Student: The target is the bacterial ribosome-associated cold shock response protein YfiA.

Target sequence: MLKITSKQLEVTAPIRERIESRFEKLSRHDVQLINPHVIITEEKPGFKIEASVGIPNGELFAQAKHDNLYAAITAMGQKLEKQLNRLTHKPEAQRFASIDHSEEAINVEEDYEEEDAA

Starting antibody Fv: VH: QVQLVQSGAEVKKPGSSVKVSCKASGYTFTSRSISWVRQAPGQGLEYLGYINPLFGTTNYNDKFKGRVTITADKSTSTAYMELSSLRSEDTAVYYCARDGGSQSPDGLDVWGQGTMVTVSS VL: DVVMTQSPLSLPVTLGQPASISCRSSQSLLDLFGDDYLYWFQQRPGQSPRRLIYKVSNRSSGVPDRFSGSGSGTDFTLKISRVEAEDVGVYYCMQGLLLPPTFGQGTKLEIK

Structure prediction before any mutation:
Amino acid sequence: MLKITSKQLEVTAPIRERIESRFEKLSRHDVQLINPHVIITEEKPGFKIEASVGIPNGELFAQAKHDNLYAAITAMGQKLEKQLNRLTHKPEAQRFASIDHSEEAINVEEDYEEEDAA
Amino acid sequence: QVQLVQSGAEVKKPGSSVKVSCKASGYTFTSRSISWVRQAPGQGLEYLGYINPLFGTTNYNDKFKGRVTITADKSTSTAYMELSSLRSEDTAVYYCARDGGSQSPDGLDVWGQGTMVTVSS
Amino acid sequence: DVVMTQSPLSLPVTLGQPASISCRSSQSLLDLFGDDYLYWFQQRPGQSPRRLIYKVSNRSSGVPDRFSGSGSGTDFTLKISRVEAEDVGVYYCMQGLLLPPTFGQGTKLEIK
Repeated sequence: MLKITSKQLEVTAPIRERIESRFEKLSRHDVQLINPHVIITEEKPGFKIEASVGIPNGELFAQAKHDNLYAAITAMGQKLEKQLNRLTHKPEAQRFASIDHSEEAINVEEDYEEEDAA
Repeated sequence: QVQLVQSGAEVKKPGSSVKVSCKASGYTFTSRSISWVRQAPGQGLEYLGYINPLFGTTNYNDKFKGRVTITADKSTSTAYMELSSLRSEDTAVYYCARDGGSQSPDGLDVWGQGTMVTVSS
Repeated sequence: DVVMTQSPLSLPVTLGQPASISCRSSQSLLDLFGDDYLYWFQQRPGQSPRRLIYKVSNRSSGVPDRFSGSGSGTDFTLKISRVEAEDVGVYYCMQGLLLPPTFGQGTKLEIK
């Protein structure tokens, strides 16, 4: 069940629909999504959105900041999708190499920067 | 083409329940929510609630809280609305409609044909 | 719940003449980022509702350009530039910003 938590603003129908749409895109990768959770925090200036979701072989986490919440949602979704694509596209040789901690560190790094393109 | 096809008309006694089906085709069922709206004879439109079929998340109009249950079966691309403890005031045409998201034109863009539910003793 | 109030409730119109329907919401439908979540539906006699307009002024696919929507915040208008026989029916506004979505009472358009 997708859970959306907001500390300072009401989660309107358009906000929820945009978040749900990003997770629907993730679901197209034929991977079970486990307990997806989104947290919206109003910052001054702007918004921070944080997302976490379990998968059978790990966990995805992304955060994005933007003065436009809808753009932050888009960036968060793109970061989650990028992480999932890397996990589902790894060839078998690369899967053996992924025991190397450097590749797994990529999966746990979360962007704090607003400069990521939406 | 996107289509929502509902189950047939029903006649029910007060105090019973009714379950209306809404079969979706022509799009990915889990990509959009399904909403339920009713219309009593000669009356306007009244929103009951929705389901997001991907996550099973529901939201109900508080007016019907405790009497309405909305479910979805992903394997058959079918949503269901069940209304319990029926009263004569529940006599209405019940519609399902596809709810829009940020990736498509917004709000109830495709409607089912409607299901007449008559509650009488 | 957001209350949606339509005016008029009954609208007899001469064929070929313009028609105008007002919809007022009890609170602003404007989100934080400049969109108003106001929708118009048409229900022809014996048919399911059909979405005409989404987010104030955007026509749905297949809706003739004689239909137009305008307004902002709490006050919205649907206009039909030249009423045709096929336009007979009931028109509803709906807000889609806050849950639950709510509809106006309906405006019955008839040819006089």

Every structure and outcome here is predicted, with nothing measured.

Numbering each chain sequentially, what does light Gly96Leu do in CDR-L3?

Tutor: The starting antibody cannot be placed reliably on the target, so the glycine's contacts are unknown. This design comes out behind in the prediction. Its placement is also uncertain, leaving no contacts to explain why. The start remains the incumbent, our best design so far.

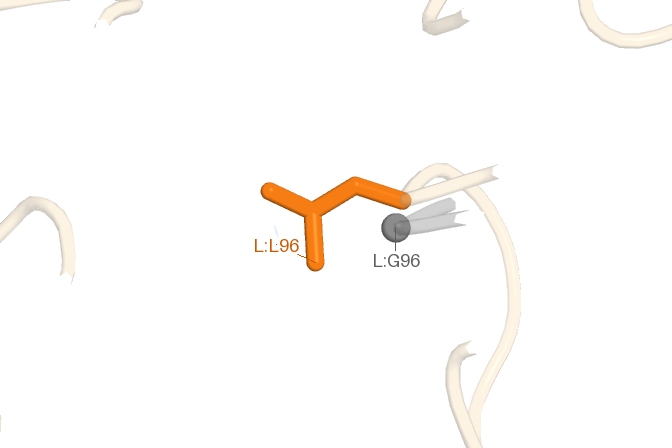
Light Gly96Leu, old residue gray and new orange, with no target residue (blue in these close-ups) near enough to draw. These views use one predicted model apiece and draw its polar contacts as dashes; the description keeps to bonds found in a majority of the models.

Student: What about light Phe33Asp in CDR-L1?

Tutor: The phenylalanine likewise has no reliable contacts. The design comes out ahead and becomes the incumbent, the base for further mutations. The aspartate forms a salt bridge with target Arg18 and rests against target Tyr70. Replacing an oily ring with a complementary charge may help the antibody settle into one orientation.

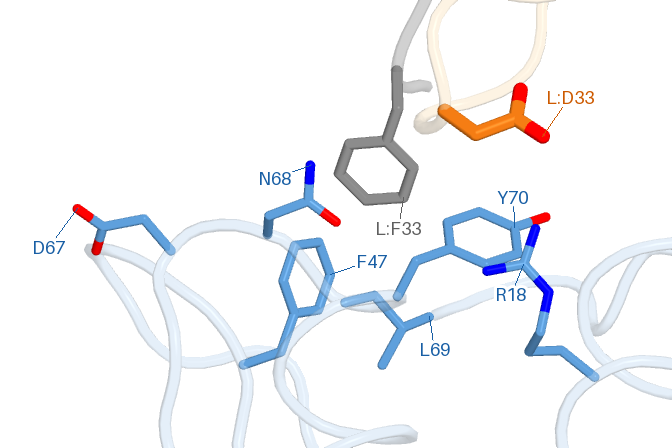
Light Phe33Asp with target Arg18, Phe47, Leu69 and Tyr70.

Student: And heavy Ser31Arg in CDR-H1?

Tutor: The serine only grazes target Glu24. Arginine comes out ahead in the prediction and is kept. It lies against target Glu24 and Arg28, forming a salt bridge with the glutamate that probably outweighs repulsion between the arginines. Salt bridges to target Glu115 appear elsewhere, though some CDR-H2 hydrogen bonding is lost.

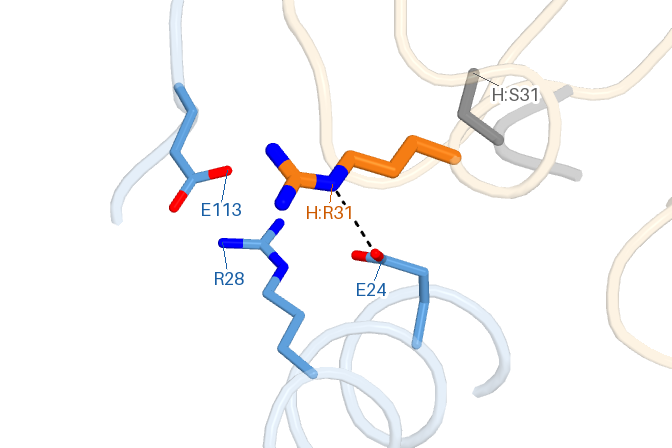
Heavy Ser31Arg with target Glu24, Arg28 and Glu113.

Student: How does light Pro101Phe fare in CDR-L3?

Tutor: The proline makes no lasting target contact. The prediction puts this design ahead, making it the incumbent. The phenylalanine reaches target Ala13, and light Leu98 now meets target Glu10. The larger hydrophobic side chain plausibly fills space that proline leaves empty.

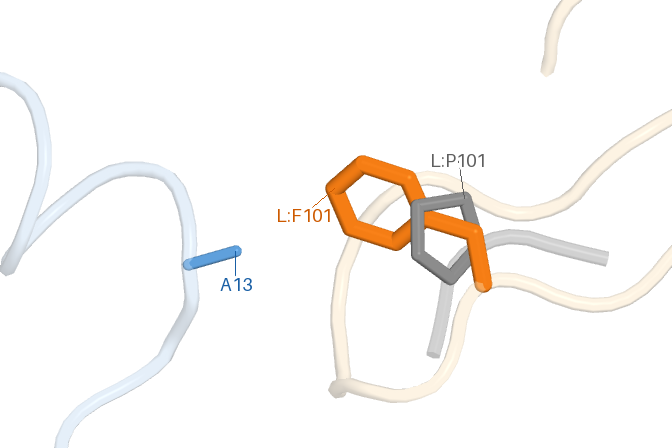
Light Pro101Phe with target Ala13.

Student: What happens with heavy Pro105Tyr/light Asp31Thr?

Tutor: The CDR-H3 proline brushes target Glu17 and Glu115, while the CDR-L1 aspartate hydrogen-bonds to target Thr12 and Tyr70. The pair comes out about level, so the incumbent stays. The tyrosine finds no steady partner, the threonine loses those hydrogen bonds, and the antibody shifts. Light Asp33 regains a lapsed salt bridge to target Arg18, which may compensate, but neither mutation can be judged alone.

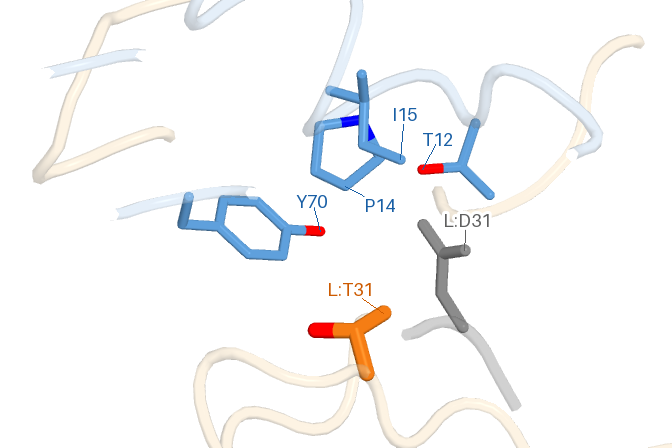
Light Asp31Thr with target Thr12, Pro14, Ile15 and Tyr70.

Student: And heavy Ser102Tyr in CDR-H3?

Tutor: The serine hydrogen-bonds to target Glu24 and Arg28, and through its backbone to target Ser21. The result is roughly a tie, and serine stays. Tyrosine leaves that network to lean on target Glu110, while heavy Gln103 meets target Tyr112. New packing seems to offset the lost polar contacts.

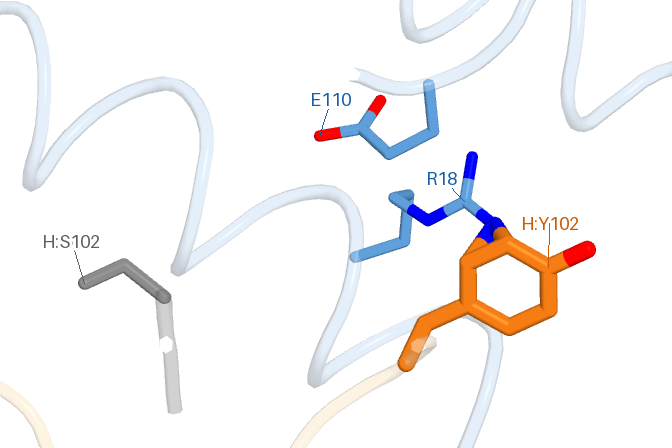
Heavy Ser102Tyr with target Arg18 and Glu110, the old binder superimposed on the new pose.

Student: What does heavy Thr57Phe do in CDR-H2?

Tutor: The threonine skims target Met1, Leu2 and Glu20. Phenylalanine comes out behind the incumbent. It presses more fully against the same residues, and packing grows elsewhere too, so the contacts don't explain the setback. More contact need not improve predicted binding.

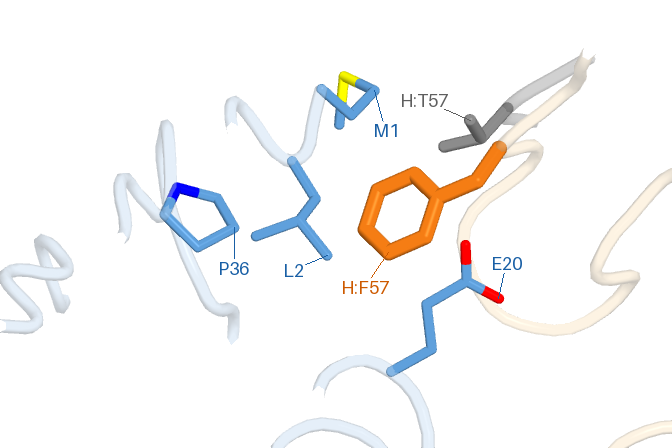
Heavy Thr57Phe with target Met1, Leu2, Glu20 and Pro36.

Student: How about heavy Phe55Met in the same loop?

Tutor: The ring sits against target Leu2 and Phe23. Methionine finishes about even and is not adopted. It touches target Phe23, Glu24 and Leu33, while heavy Arg31 loses its salt bridge to that glutamate. A flexible hydrophobic side chain can apparently serve this oily patch too.

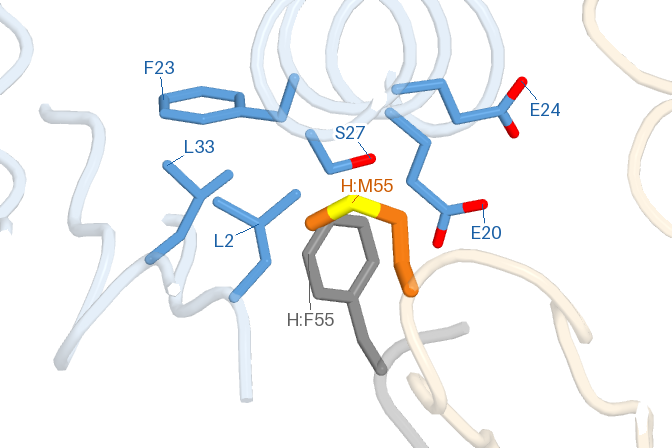
Heavy Phe55Met with target Leu2, Phe23, Glu24 and Leu33.

Student: And heavy Ser104Phe in CDR-H3?

Tutor: This serine has only glancing contact with target Glu17 and Glu115. The prediction is essentially unchanged, so the incumbent stands. The ring meets target Glu113, but the loop loses hydrogen bonds to target Glu17 and Glu24, perhaps cancelling the gain.

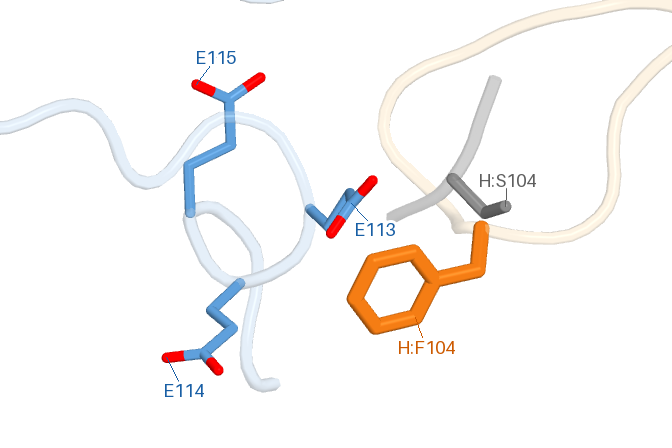
Heavy Ser104Phe with target Glu113, Glu114 and Glu115.

Student: What about heavy Ser102Thr, replacing the serine that bonds to target Ser21, Glu24 and Arg28?

Tutor: It comes out about level, and serine is retained. Threonine also carries a hydroxyl and preserves the bonds to target Ser21 and Glu24, which may explain the tie. An added backbone hydrogen bond with target Glu113 brings no clear advantage.

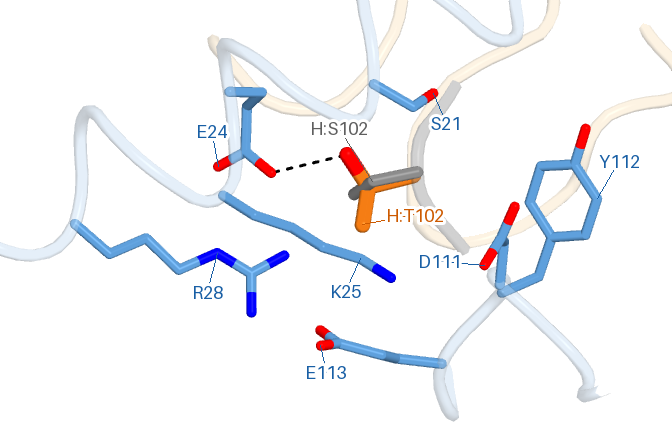
Heavy Ser102Thr with target Ser21, Glu24, Lys25 and Glu113.

Student: How does light Leu97Ile compare in CDR-L3?

Tutor: The leucine lies against target Thr12 and Pro14, with a backbone hydrogen bond to target Ala13. Neither design pulls ahead, so leucine stays. Isoleucine reproduces these contacts, suggesting that the side chain's branching matters little here.

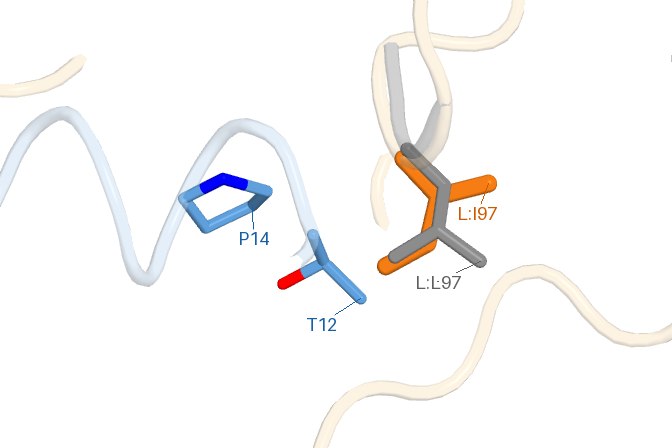
Light Leu97Ile with target Thr12 and Pro14.

Student: And heavy Arg31Trp in CDR-H1?

Tutor: In the incumbent, this arginine forms salt bridges with target Glu24 and Glu113. Tryptophan falls behind in the prediction. It still touches target Glu24 and Arg28 and hydrogen-bonds to the former, but a neutral ring cannot form salt bridges. Together with the serine comparison, this suggests charge matters more than bulk.

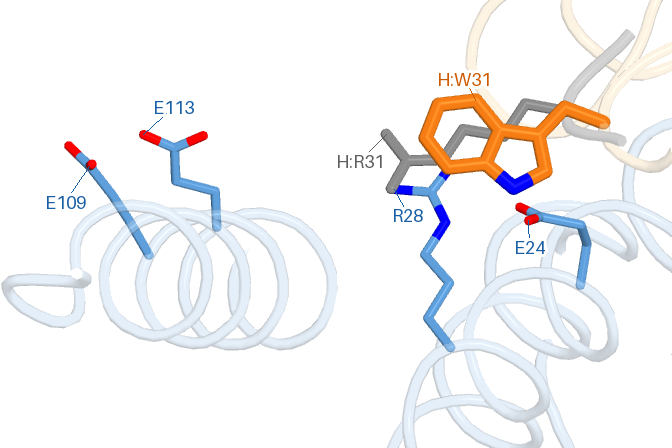
Heavy Arg31Trp with target Glu24, Arg28, Glu109 and Glu113.

Student: What does heavy Asn52Lys do in CDR-H2?

Tutor: The asparagine hydrogen-bonds to target Glu20. This design comes out behind. Lysine forms salt bridges with target Glu17 and Glu24, but the antibody shifts, and heavy Arg31 loses its bridge to the latter. The two positive side chains may be competing for one partner.

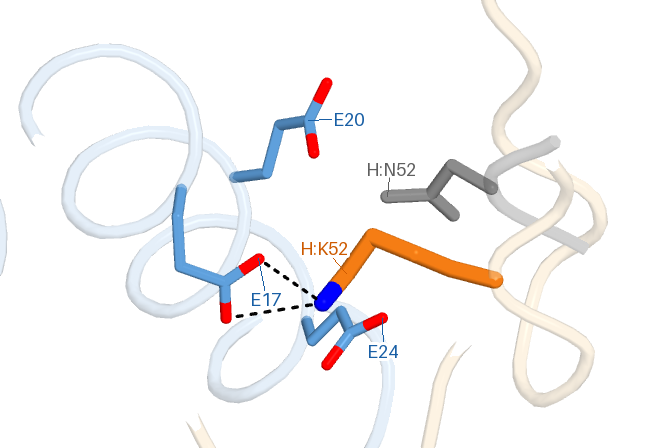
Heavy Asn52Lys with target Glu17, Glu20 and Glu24.

Student: What about light Asp35Lys/Gly96Ala?

Tutor: The CDR-L1 aspartate has no consistent target partner, and the CDR-L3 glycine grazes target Ala13 and Pro14. Together the mutations come out ahead, and both enter the incumbent. Lysine forms a salt bridge with target Glu109, alanine keeps the same faint contacts, and heavy Gln103 gains a hydrogen bond to target Asp116. Reversing the charge plausibly suits the target's acidic tail, though neither mutation's share is isolated.

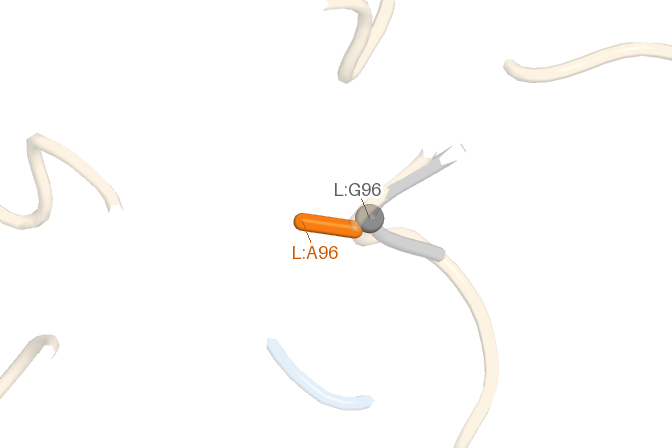
Light Gly96Ala, with no target residue near enough to draw.

Student: And heavy Arg98Lys/light Leu32Ile?

Tutor: The CDR-H3 arginine just reaches target Asp116, while the CDR-L1 leucine nestles among target Leu9, Phe47, Leu69 and Tyr70. The prediction places the pair behind. Lysine gains a salt bridge to target Asp116, but isoleucine trades target Leu9 and Phe47 for Ile15, and CDR-H3 loses hydrogen bonds to target Glu17 and Glu24. Either mutation, or both, could be responsible.

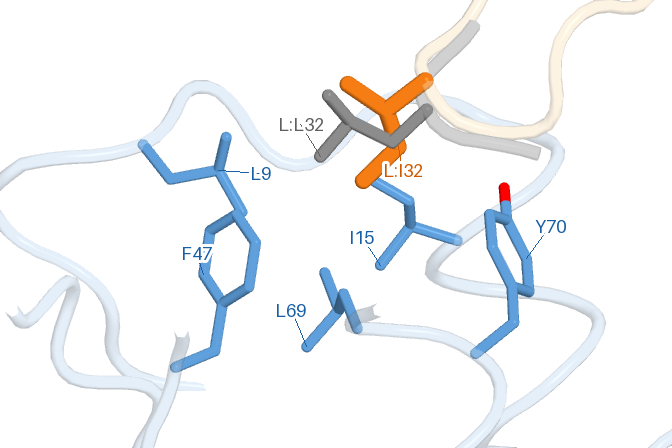
Light Leu32Ile with target Leu9, Ile15, Phe47, Leu69 and Tyr70.

Student: How does heavy Phe55Lys fare in CDR-H2?

Tutor: The incumbent's ring contacts target Leu2, Phe23 and Pro36. Lysine comes out far behind, and the antibody can no longer be placed reliably. Since methionine is tolerated, the likely problem is putting a charge into a hydrophobic patch, more than losing the ring.

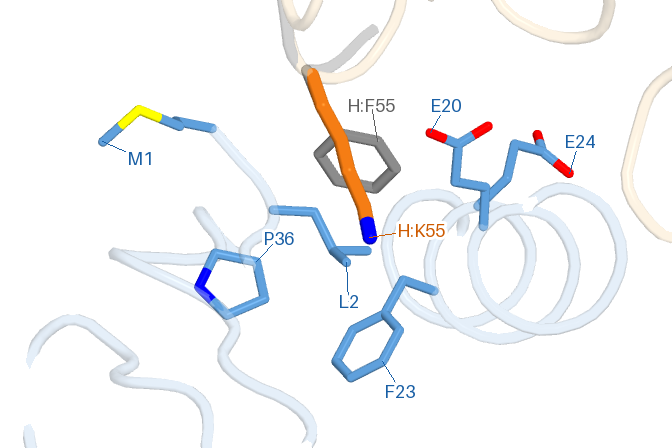
Heavy Phe55Lys superimposed on the earlier design's pose, with target Leu2, Phe23 and Pro36.

Student: And heavy Asn52Phe, replacing the asparagine that bonds to target Glu20?

Tutor: That comes out about even, leaving the incumbent in place. The ring rests against target Glu20 and Glu24, and this packing may make up for the lost hydrogen bond. The position seems to accept neutral bulk more readily than lysine's charge.

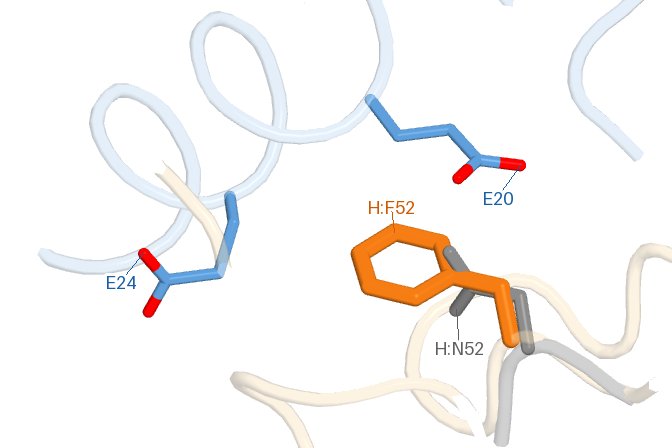
Heavy Asn52Phe with target Glu20 and Glu24.

Student: Which design is best overall?

Tutor: The one carrying heavy Ser31Arg and light Phe33Asp/Asp35Lys/Gly96Ala/Pro101Phe. It comes out far ahead of the start in the prediction, with a confidently modelled interface.

Its sequence: VH: QVQLVQSGAEVKKPGSSVKVSCKASGYTFTRRSISWVRQAPGQGLEYLGYINPLFGTTNYNDKFKGRVTITADKSTSTAYMELSSLRSEDTAVYYCARDGGSQSPDGLDVWGQGTMVTVSS VL: DVVMTQSPLSLPVTLGQPASISCRSSQSLLDLDGKDYLYWFQQRPGQSPRRLIYKVSNRSSGVPDRFSGSGSGTDFTLKISRVEAEDVGVYYCMQALLLPFTFGQGTKLEIK

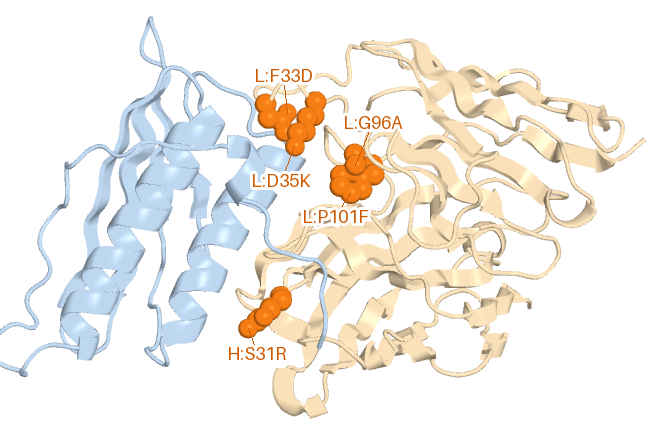
The final complex, target pale blue and binder pale orange, with side chains that differ from the start as orange spheres.

Student: So what does this target want from a binder?

Tutor: The predictions favor hydrophobic side chains at three places. Heavy Phe55 covers target Leu2, Phe23 and Pro36, with methionine an acceptable substitute. Light Leu32 sits among target Leu9, Phe47, Leu69 and Tyr70. Light Leu97, which can be isoleucine, joins light Leu98, Leu99 and Phe101 along the target stretch from Glu10 to Pro14.

Around these, they favor well-placed charges: heavy Arg31 facing target Glu24, and light Lys35, assessed only together with light Ala96, facing target Glu109. Light Asp31 hydrogen-bonds to target Thr12 and Tyr70. Aspartate is preferred to phenylalanine at light 33, beside that tyrosine, although its salt bridge is absent from the final model. In CDR-H3, heavy Gly101, Ser102 and Gln103 supply hydrogen bonds, and the aromatic substitutions in that loop bring no net gain.

The predictions argue most strongly against lysine at heavy 55. They also disfavor lysine at heavy 52, tryptophan at heavy 31, phenylalanine at heavy 57, the heavy Arg98Lys/light Leu32Ile pair and, in the starting design, leucine at light 96. A new contact or salt bridge has to be weighed against whatever it displaces.